# Residue changes in a minibinder against a bacterial DapH/DapD/GlmU-related protein

The target was a DapH/DapD/GlmU-related protein from Bacteria, possibly one domain of it. Its binding site posed a mixed chemical problem: strands lined with valine and isoleucine, a solvent-exposed tryptophan, loops rich in proline and glycine, and a nearby helix carrying charged residues. A binder had to cover the greasy strands while satisfying the polar backbone around them.

Target sequence: SGHPIDFERRNQGLEYAYPIVVGDNVWIGAGVQVMPGVTIGSNVVIGSGSIVTKNIPSNSVAVGNPCKVIRQITDDDRRKNWDR

Starting binder sequence, 94 residues: MRIDEDASKEDDTLTATVELTGTDPADLREELAQALNIALKAASSLFDPRGFYQVNVKPVDDSDPNRYVIRLRKVEDPERPFGLDGVRALEPAS

The predicted pose of the binder on its target:
Amino acid sequence: SGHPIDFERRNQGLEYAYPIVVGDNVWIGAGVQVMPGVTIGSNVVIGSGSIVTKNIPSNSVAVGNPCKVIRQITDDDRRKNWDR
Amino acid sequence: MRIDEDASKEDDTLTATVELTGTDPADLREELAQALNIALKAASSLFDPRGFYQVNVKPVDDSDPNRYVIRLRKVEDPERPFGLDGVRALEPAS
Repeated sequence: SGHPIDFERRNQGLEYAYPIVVGDNVWIGAGVQVMPGVTIGSNVVIGSGSIVTKNIPSNSVAVGNPCKVIRQITDDDRRKNWDR
Repeated sequence: MRIDEDASKEDDTLTATVELTGTDPADLREELAQALNIALKAASSLFDPRGFYQVNVKPVDDSDPNRYVIRLRKVEDPERPFGLDGVRALEPAS
């Protein structure tokens, strides 16, 4: 529904693309820096003071300098804690 | 890039309206990450240097790849959404 000139714009794609740096449901602690070009997925927690030098996949808890994933976030984690 | 920050201490929320100057997706992504770092630093200084922030980054308009809103809301219980006792315990030593 957002294609004003459908025939000419279908072959380019880039004019309707926009960058994603951070997905949905992301929490980032104070003092975190995200390096240029890094993307962070959805359902991610980044610990305070972390230096994010590489992409962080979705469903991750990551901390450190350099920032590393230390565990995955599961559906059980979400169910246990969002109703409290 | 241009960044215009508006903070609400009543809601513990910083909203950054960002206008990027890049012309391709890779350059825009790099500028947007830089904008996120600027906003995070501002929120930490303004609200809580030890806080956690729920992060939302969305385009102002789906048809404009150069304008974004970054919203950072300080959360009072960062462990609650994920049940991760000890997430704060893994903070780097000061």

Three parts of the starting binder met this surface. Helix 1 lay over target P19, V34 and P36. Strand 3 paired its backbone with target V26, I28 and A30, and placed F52 against the strand face. The C-terminal loops reached target W27, V45 and V63. All structures and outcomes below are computed, not measured; they are plausible but untested predictions of a structural model.

## 1. L28Q and E30R

Both changes fell on binder helix 1, where L28 rested against target P19 and E30 against target P36. Together they are predicted to be harmless, and the parent sequence was kept. Q28 and R30 stayed against the same two prolines, although the backbone of binder P81 lost its H-bond to target W82. The contacts at P19 and P36 probably depended little on the charge or polarity of these two side chains.

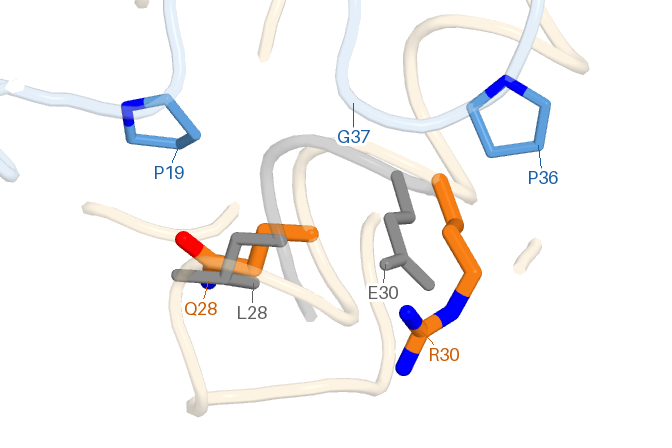
The changes L28Q and E30R near target P19, P36 and G37, with the old side chains in gray, the new ones in orange and the target's residues in blue. Each close-up shows one of several predicted models, with close polar atoms joined by dashes; only those that persist from model to model count as bonds in the text.

## 2. L28V, S44A, F52K and Q54A

In the parent sequence, helix residue L28 lay on target P19 and S44 sat lightly near target A30 and G31. On strand 3, F52 covered target W27, I28, G29 and V45, while Q54 lay against W27. The combination is predicted to be harmful, so the parent sequence did not change. V28 still met P19, but K52 kept only G29, A54 had just slight contact with V26 and W27, and the whole pose moved. A likely contributor is the loss of the F52 ring from a largely nonpolar patch, though the four changes were not separated.

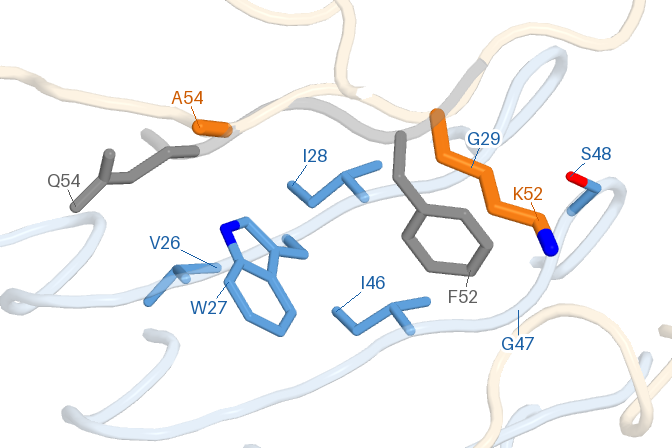
The changes F52K and Q54A beside target V26, W27, I28, G29, I46, G47 and S48.

## 3. E30R, A33V, N37L and D62G

Three of these changes were on helix 1. E30 rested on target P36, A33 sat lightly near target V21, V34, M35 and P36, and N37 packed against target Q33 and V34 while its side chain H-bonded to the V34 backbone. D62, in a loop, grazed target Y18. The set is predicted to be harmless, and the parent sequence carried on unaltered. V33 gained firm contact with V21 and V34, and L37 held its packing but lost the H-bond. Elsewhere, binder K58 lost its salt bridge with target D24. Added nonpolar contact may have offset the lost polar ones.

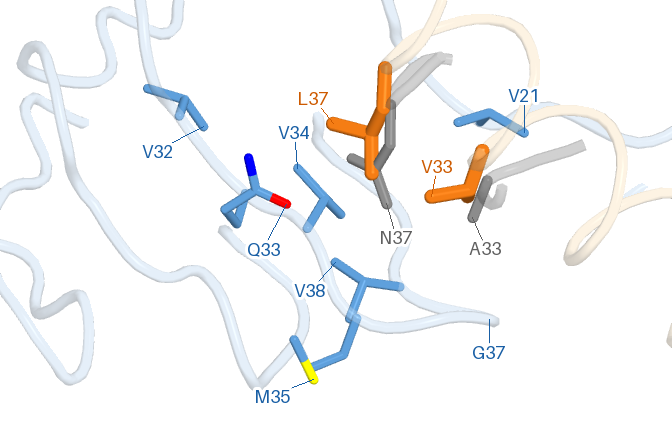
The changes A33V and N37L near target V21, V32, Q33, V34, M35, G37 and V38.

## 4. L36A, N37Q, R80Y and L84A

Helix residue L36 lay loosely near target V21, V22, I28 and V34, and its neighbor N37 packed on target Q33 and V34 with a side-chain H-bond to the V34 backbone. In the C-terminal loop, R80 packed on target R84 and H-bonded through its side chain to that residue's backbone; L84 had no lasting contact. This design is predicted to be strongly harmful, and the parent sequence stayed in place. The model gave no reliable placement for the binder, so no new contacts can be read and the cause cannot be assigned to any one change.

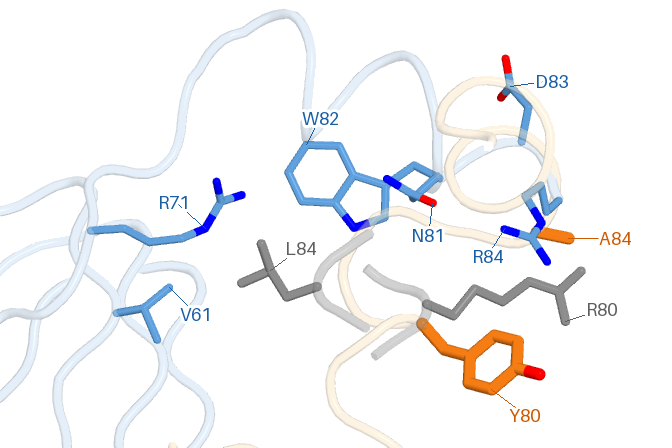
The changes R80Y and L84A, with the variant laid onto the earlier design's pose, near target V61, R71, N81, W82, D83 and R84.

## 5. V87Y and L90Y

Both residues belonged to the C-terminal loop. V87 was only loosely near target V45 and V61, while L90 packed on target V63. Exchanging them for tyrosines is predicted to be harmless; the parent sequence was retained. Y87 shifted to a light contact with target I70, Y90 found no lasting partner, and the backbone H-bond from binder P81 to target W82 disappeared. The L90 contact with V63 was probably a minor part of the predicted interface.

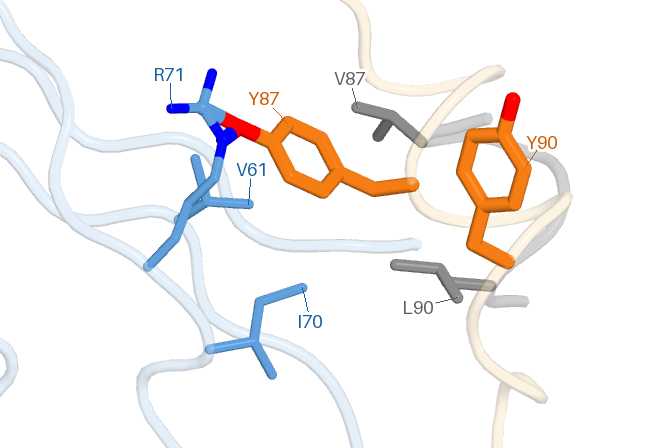
The changes V87Y and L90Y, with the old binder laid onto the new pose, near target V61, I70 and R71.

## 6. A33W, L36I, F52S and G83Q

A33 and L36 were on the helix side, lightly touching a target patch that included V21 and V34. F52 lay across target W27, I28, G29 and V45, and loop residue G83 sat near target N81. The design is predicted to be harmful, leaving the parent sequence as before. W33 gained packing on V21, I28, V34 and I40 and a side-chain H-bond to the V38 backbone. S52, however, was left with only faint contacts, and the pose moved. The small polar serine probably could not replace the nonpolar cover of the phenylalanine, whatever W33 added.

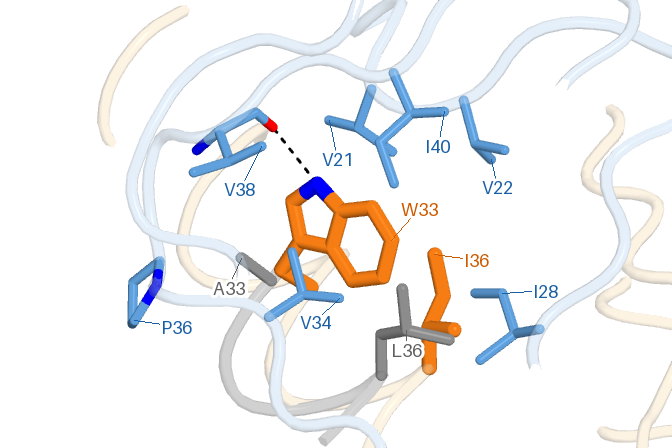
The changes A33W and L36I near target V21, V22, I28, V34, P36, V38 and I40.

## 7. L28Q, Y53N, V55E and R80E

L28 rested on target P19. On strand 3, Y53 and V55 formed backbone-to-backbone H-bonds with target I28 and V26, and the V55 side chain also lay against I28. R80 packed on target R84 and H-bonded to its backbone. Together the changes are predicted to be strongly harmful, so the parent sequence was not replaced. Both strand H-bonds were lost, others formed from binder R50 and F52, and Q28 and E80 had no lasting contacts. E55 ended near target D24, where two negative charges would be expected to repel; that may have contributed, but its share is unknown.

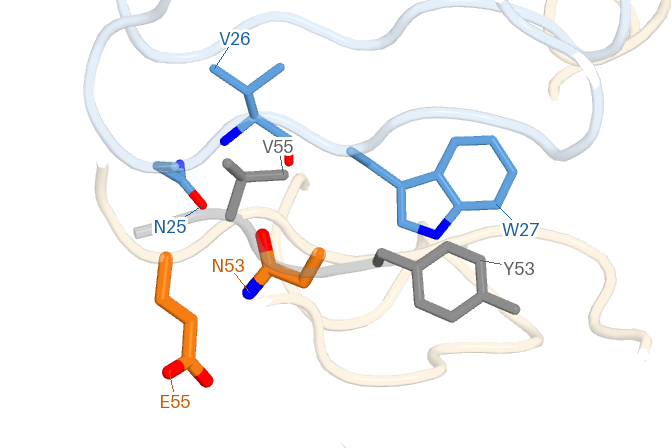
The changes Y53N and V55E, with the old binder laid onto the new pose, near target N25, V26 and W27.

## 8. L28Q and G83S

L28 again began against target P19, and G83 lay near target N81 without a firm contact. This pair is predicted to be harmless, and the parent sequence remained the reference. Q28 kept its place on P19, while S83 had no lasting contact. The pose moved slightly: binder R29 reached target I20 and L32 reached P19, but binder L90 left V63. Glutamine's uncharged chain was probably long enough to keep covering the proline.

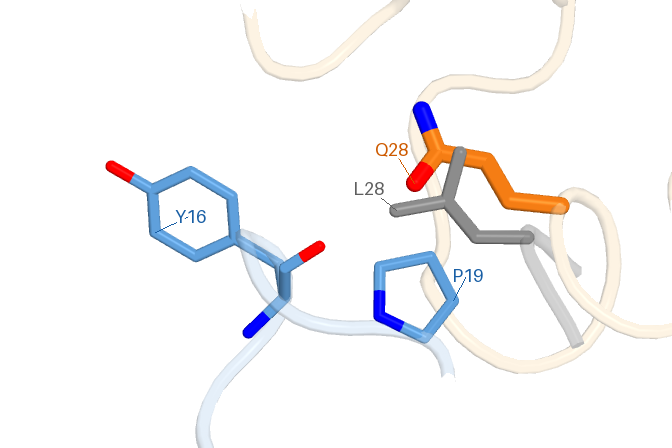
The change L28Q near target Y16 and P19.

## 9. R29N, L40W, G83N and L90F

On helix 1, R29 packed against target P19 and T39, and L40 against target I28. G83 and L90 were loop residues near target N81 and V63. The combination is predicted to be strongly harmful; the parent sequence was again retained. Yet N29 gained a side-chain H-bond to the G37 backbone, and W40 spread over target I28 through V32 with an H-bond to the V32 backbone. F90 stayed on V63. The pose shifted and L28 left P19, but the contacts do not explain so large a loss.

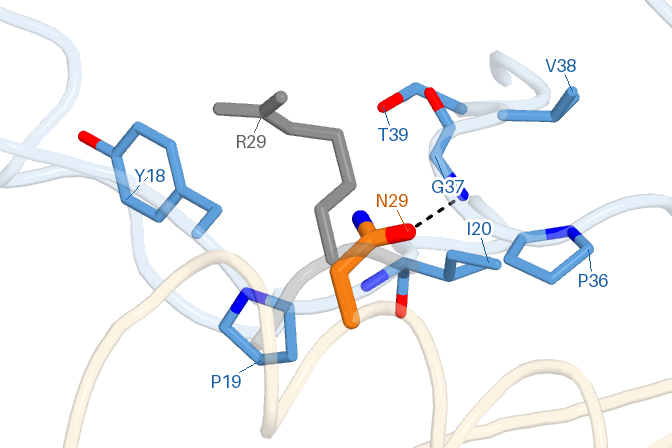
The change R29N near target Y18, P19, I20, P36, G37, V38 and T39.

## 10. R29Q, Y68W, L90A and E91L

R29 packed on target P19 and T39, and strand 4 residue Y68 on target Y18 and P19. At the C-terminal end, L90 met target V63 and E91 grazed target S48. This set is predicted to be helpful, and all four changes entered the parent sequence. The Q29 side chain H-bonded to the backbones of G37 and V38, W68 kept its place on Y18 and P19, and L91 settled on S48. A90 made no lasting contact. The larger aromatic surface of tryptophan may have helped at Y18 and P19, but no single change can be credited.

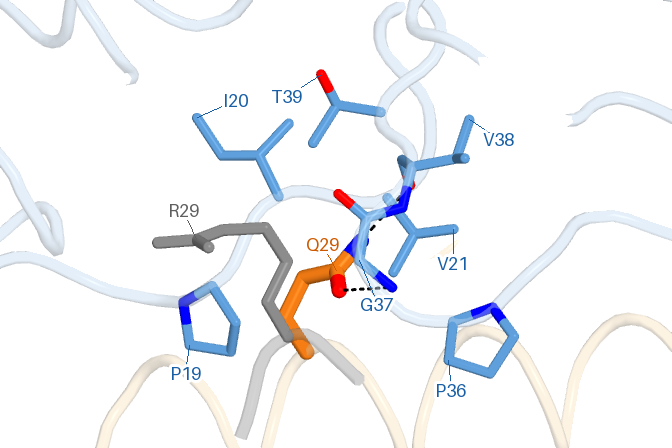
The change R29Q near target P19, I20, V21, P36, G37, V38 and T39.

## 11. D62E and L91I

In the new parent sequence, the backbone of loop residue D62 H-bonded to target Y18, which the residue also packed against, and L91 rested on target S48. The two changes are predicted to be harmless, with no update to the parent sequence. E62 kept only a light touch on Y18, and I91 turned to target V63. Q29 also lost its contacts with P19 and V21 and its H-bond to the G37 backbone. Isoleucine is as nonpolar as leucine and similar in size, which may be why the exchange was tolerated.

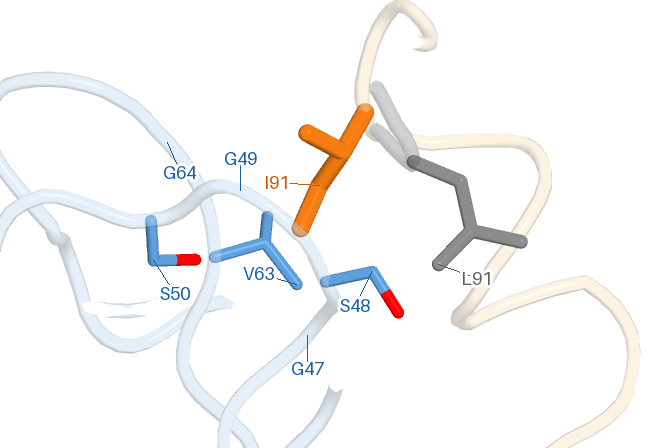
The change L91I near target G47, S48, G49, S50, V63 and G64.

## 12. F52R, D61R, S63L and P81Y

F52 now packed on target I28, G29 and G47. Loop residues D61 and S63 were loosely near target Y18, and P81 lay against target W82. Their joint replacement is predicted to be harmful, so the parent sequence held. R52 retained only G29. In contrast, L63 reached target F7 and made a backbone H-bond to Y18, and Y81 packed on W27 and R84. A charged side chain probably suited the nonpolar ground under position 52 less well than the ring had, and the gains elsewhere did not compensate.

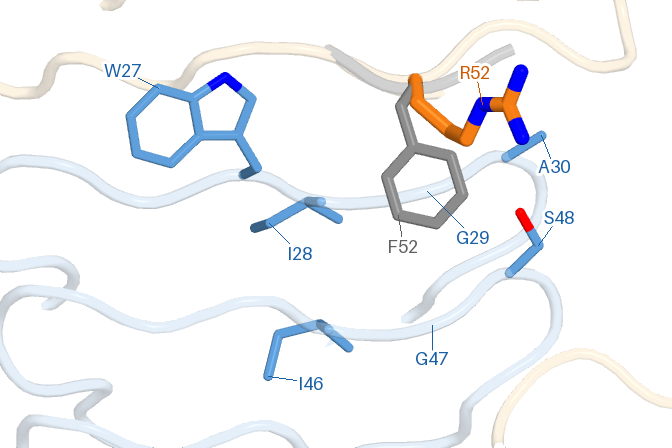
The change F52R near target W27, I28, G29, A30, I46, G47 and S48.

## 13. L32A and F52Y

Helix residue L32 packed on target P19 and V21, and strand residue F52 on target I28, G29 and G47. Making both changes is predicted to be helpful, and the result became the parent sequence. Y52 kept all three contacts and its side chain added H-bonds to the backbone and side chain of target S48. A32 met P19 and I20. As the pose shifted, binder L20 reached P19, A33 reached P36 and L36 reached I20. Tyrosine probably helped by retaining the aromatic ring while adding a polar hydroxyl, although L32A was not tested apart from it.

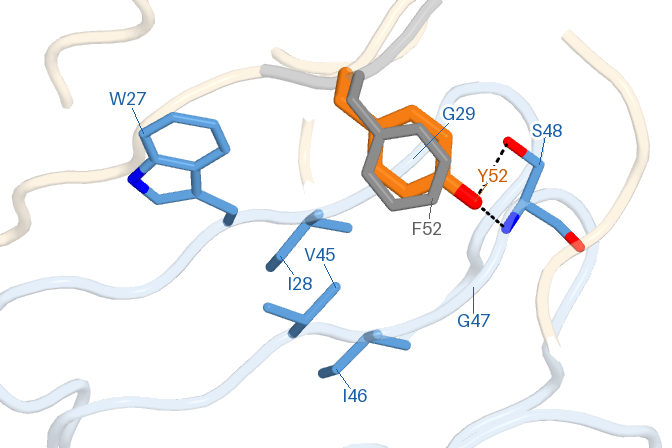
The change F52Y near target W27, I28, G29, V45, I46, G47 and S48.

## 14. D11T and G83S

D11 was in a loop with no lasting target contact, and G83 lay lightly near target D77 and N81. These changes are predicted to be harmless, and the parent sequence was left alone. T11 remained out of contact, and S83 stayed near N81 and R71. Binder L84 lost its packing on target I73, and P92 lost G47 and S48. Neither changed residue had been a firm anchor, which probably explains the small effect.

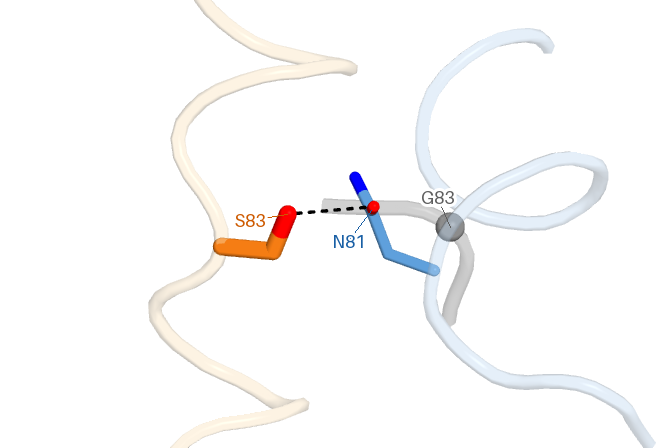
The change G83S, with the old binder laid onto the new pose, near target N81.

## 15. L36Y, F82L, L84F and P92A

L36 packed on target I20 and V34. In the C-terminal loop, F82 filled a pocket formed by target N25, W27, N43, V45 and I73; L84 lay on I73, and P92 on G47 and S48. The four changes are predicted to be harmful, and the parent sequence stood. Y36 moved to target V22, L82 kept only V45 and I73, and A92 lost its contacts. F84 did gain R71 and D77. Loss of the aromatic ring beside W27 is a likely contributor, not an isolated cause.

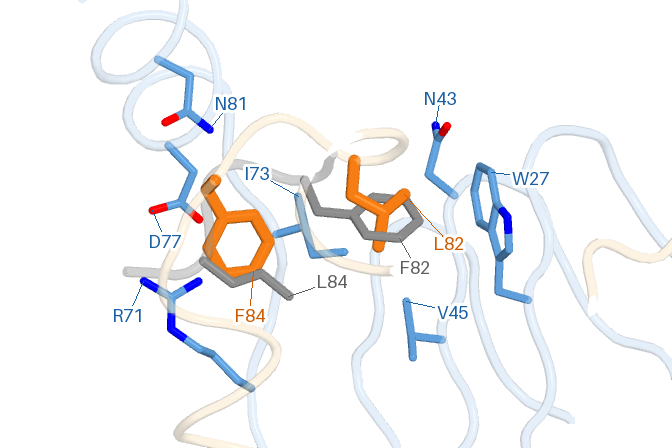
The changes F82L and L84F near target W27, N43, V45, R71, I73, D77 and N81.

## 16. V57L and F82P

V57, on strand 3, packed on target V22, while F82 occupied the pocket around target W27, V45 and I73. The pair is predicted to be harmful, so the parent sequence was kept. L57 turned to target V21. P82 still touched W27 and I73 but gave up N25, N43 and V45 for N81 and W82. The pose moved, and binder L20 and A32 came away from P19. Proline, like leucine, has no aromatic ring to fill this pocket, which may account for part of the loss.

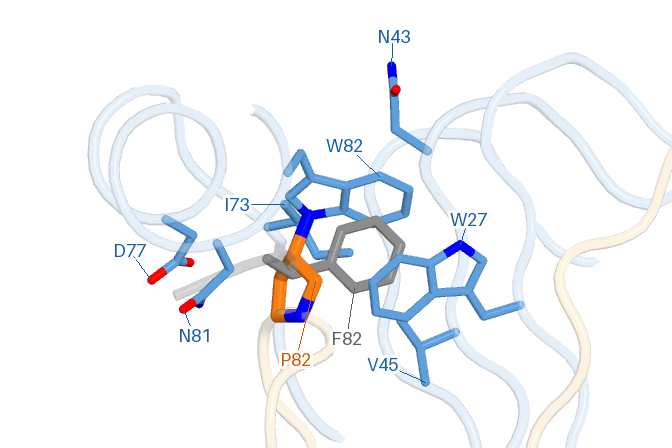
The change F82P near target W27, N43, V45, I73, D77, N81 and W82.

## 17. G51F, V55I, D85Y and P92Y

G51 paired its backbone with target A30. V55 did the same with target V26 and packed on I28. D85 formed a salt bridge with target K80, and P92 lay on G47 and S48. Changing all four is predicted to be harmless, with the parent sequence unchanged. F51 lost its backbone H-bond and Y85 the salt bridge, while Y92 only brushed S48. I55 kept its H-bond and packed on both V26 and I28; its nonpolar side chain probably suited the strand as valine had.

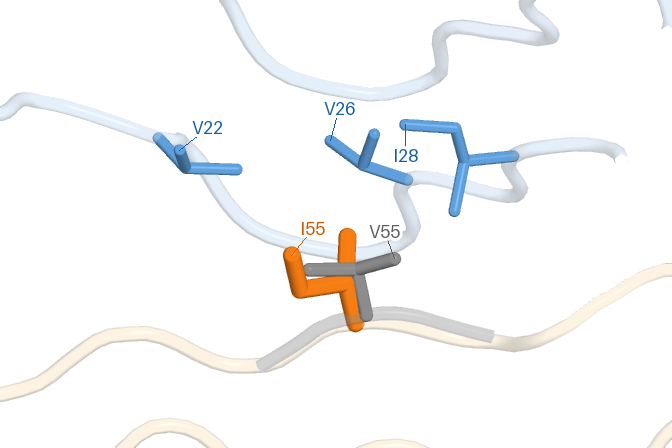
The change V55I near target V22, V26 and I28.

## 18. A33V, Q54I, R80L and P92Q

A33 packed on target P36, Q54 on target W27, and P92 on target G47 and S48; the backbone of R80 H-bonded to target N81. This design is predicted to be harmful, and the parent sequence went forward intact. V33 added V21 and V34, and I54 stayed on W27. L80 lost the backbone H-bond, however, and Q92 had no lasting contact. Binder L20 and A32 also left P19. These losses may have outweighed the gains, but the contacts do not single out a cause.

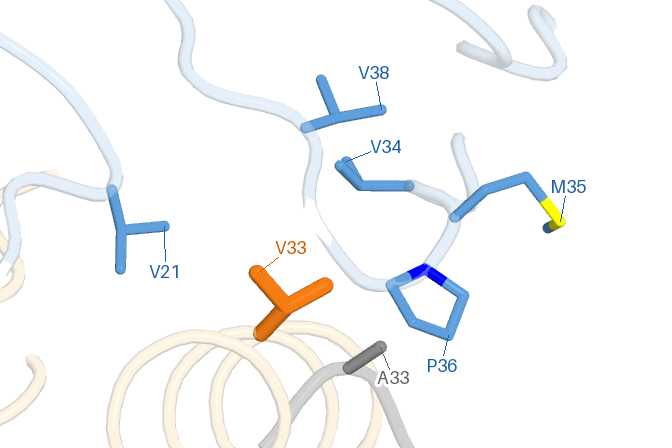
The change A33V near target V21, V34, M35, P36 and V38.

## 19. Q29Y, E30G, D77V and A90L

Q29 packed on target P19 and G37, and E30 on target P36. Binder loop residue D77 was near target W27, and A90 near target V63 and I70. The set is predicted to be harmless, and the parent sequence was retained. Y29 covered P19, P36 and G37, while G30 barely reached P36. V77 had no lasting contact, and L90 moved near V45, G47, S48 and V61. Broader cover from the tyrosine may have made up for the missing side chain at position 30.

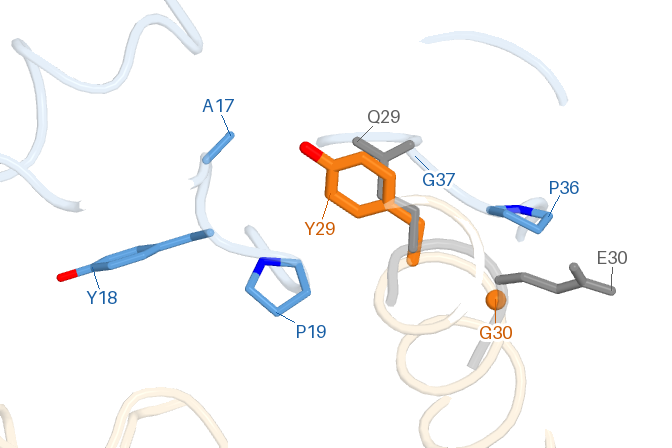
The changes Q29Y and E30G near target A17, Y18, P19, P36 and G37.

## The final design

The best design was the parent sequence set by L32A and F52Y, which also carried R29Q, Y68W, L90A and E91L. It is predicted to be far better than the starting binder.

Final binder sequence: MRIDEDASKEDDTLTATVELTGTDPADLQEEAAQALNIALKAASSLFDPRGYYQVNVKPVDDSDPNRWVIRLRKVEDPERPFGLDGVRAALPAS

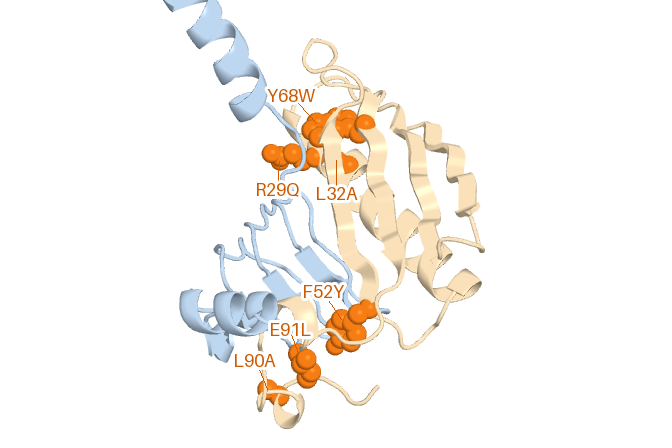
The whole final complex, with the target in pale blue, the binder in pale orange and the side chains that differ from the start as orange spheres.

## What this target wants from a binder

The predictions favor an aromatic side chain at position 52, over target I28, G29 and G47. Lysine, serine and arginine there all appeared in harmful designs, while tyrosine, which can also H-bond to S48, appeared in a helpful one. Position 82 likewise favors phenylalanine in the pocket around W27, V45 and I73; leucine and proline both came with harm.

Strand 3 should keep its backbone pairing with V26 and I28. Valine or isoleucine suits position 55, whereas glutamate, near D24, is best avoided. Tryptophan at position 68 is a reasonable choice against Y18 and P19, though its own effect was never isolated.

On the helix, leucine is the safest choice at position 36, since alanine, isoleucine and tyrosine all came in harmful sets. Position 28 accepts leucine or glutamine. Position 29 accepts glutamine or tyrosine, and position 30 is permissive. Alanine is the cautious choice at position 33: valine gave mixed results, and tryptophan came with harm.

In the C-terminal loop, arginine at position 80 is worth keeping, because tyrosine, glutamate and leucine all appeared in harmful designs. Proline is the cautious choice at position 92, and leucine or isoleucine suits position 91. Position 90 seems to matter little. Above all, the predictions advise against placing charge on the nonpolar strand face or giving up its aromatic cover, while most single roles remain uncertain because changes were made together.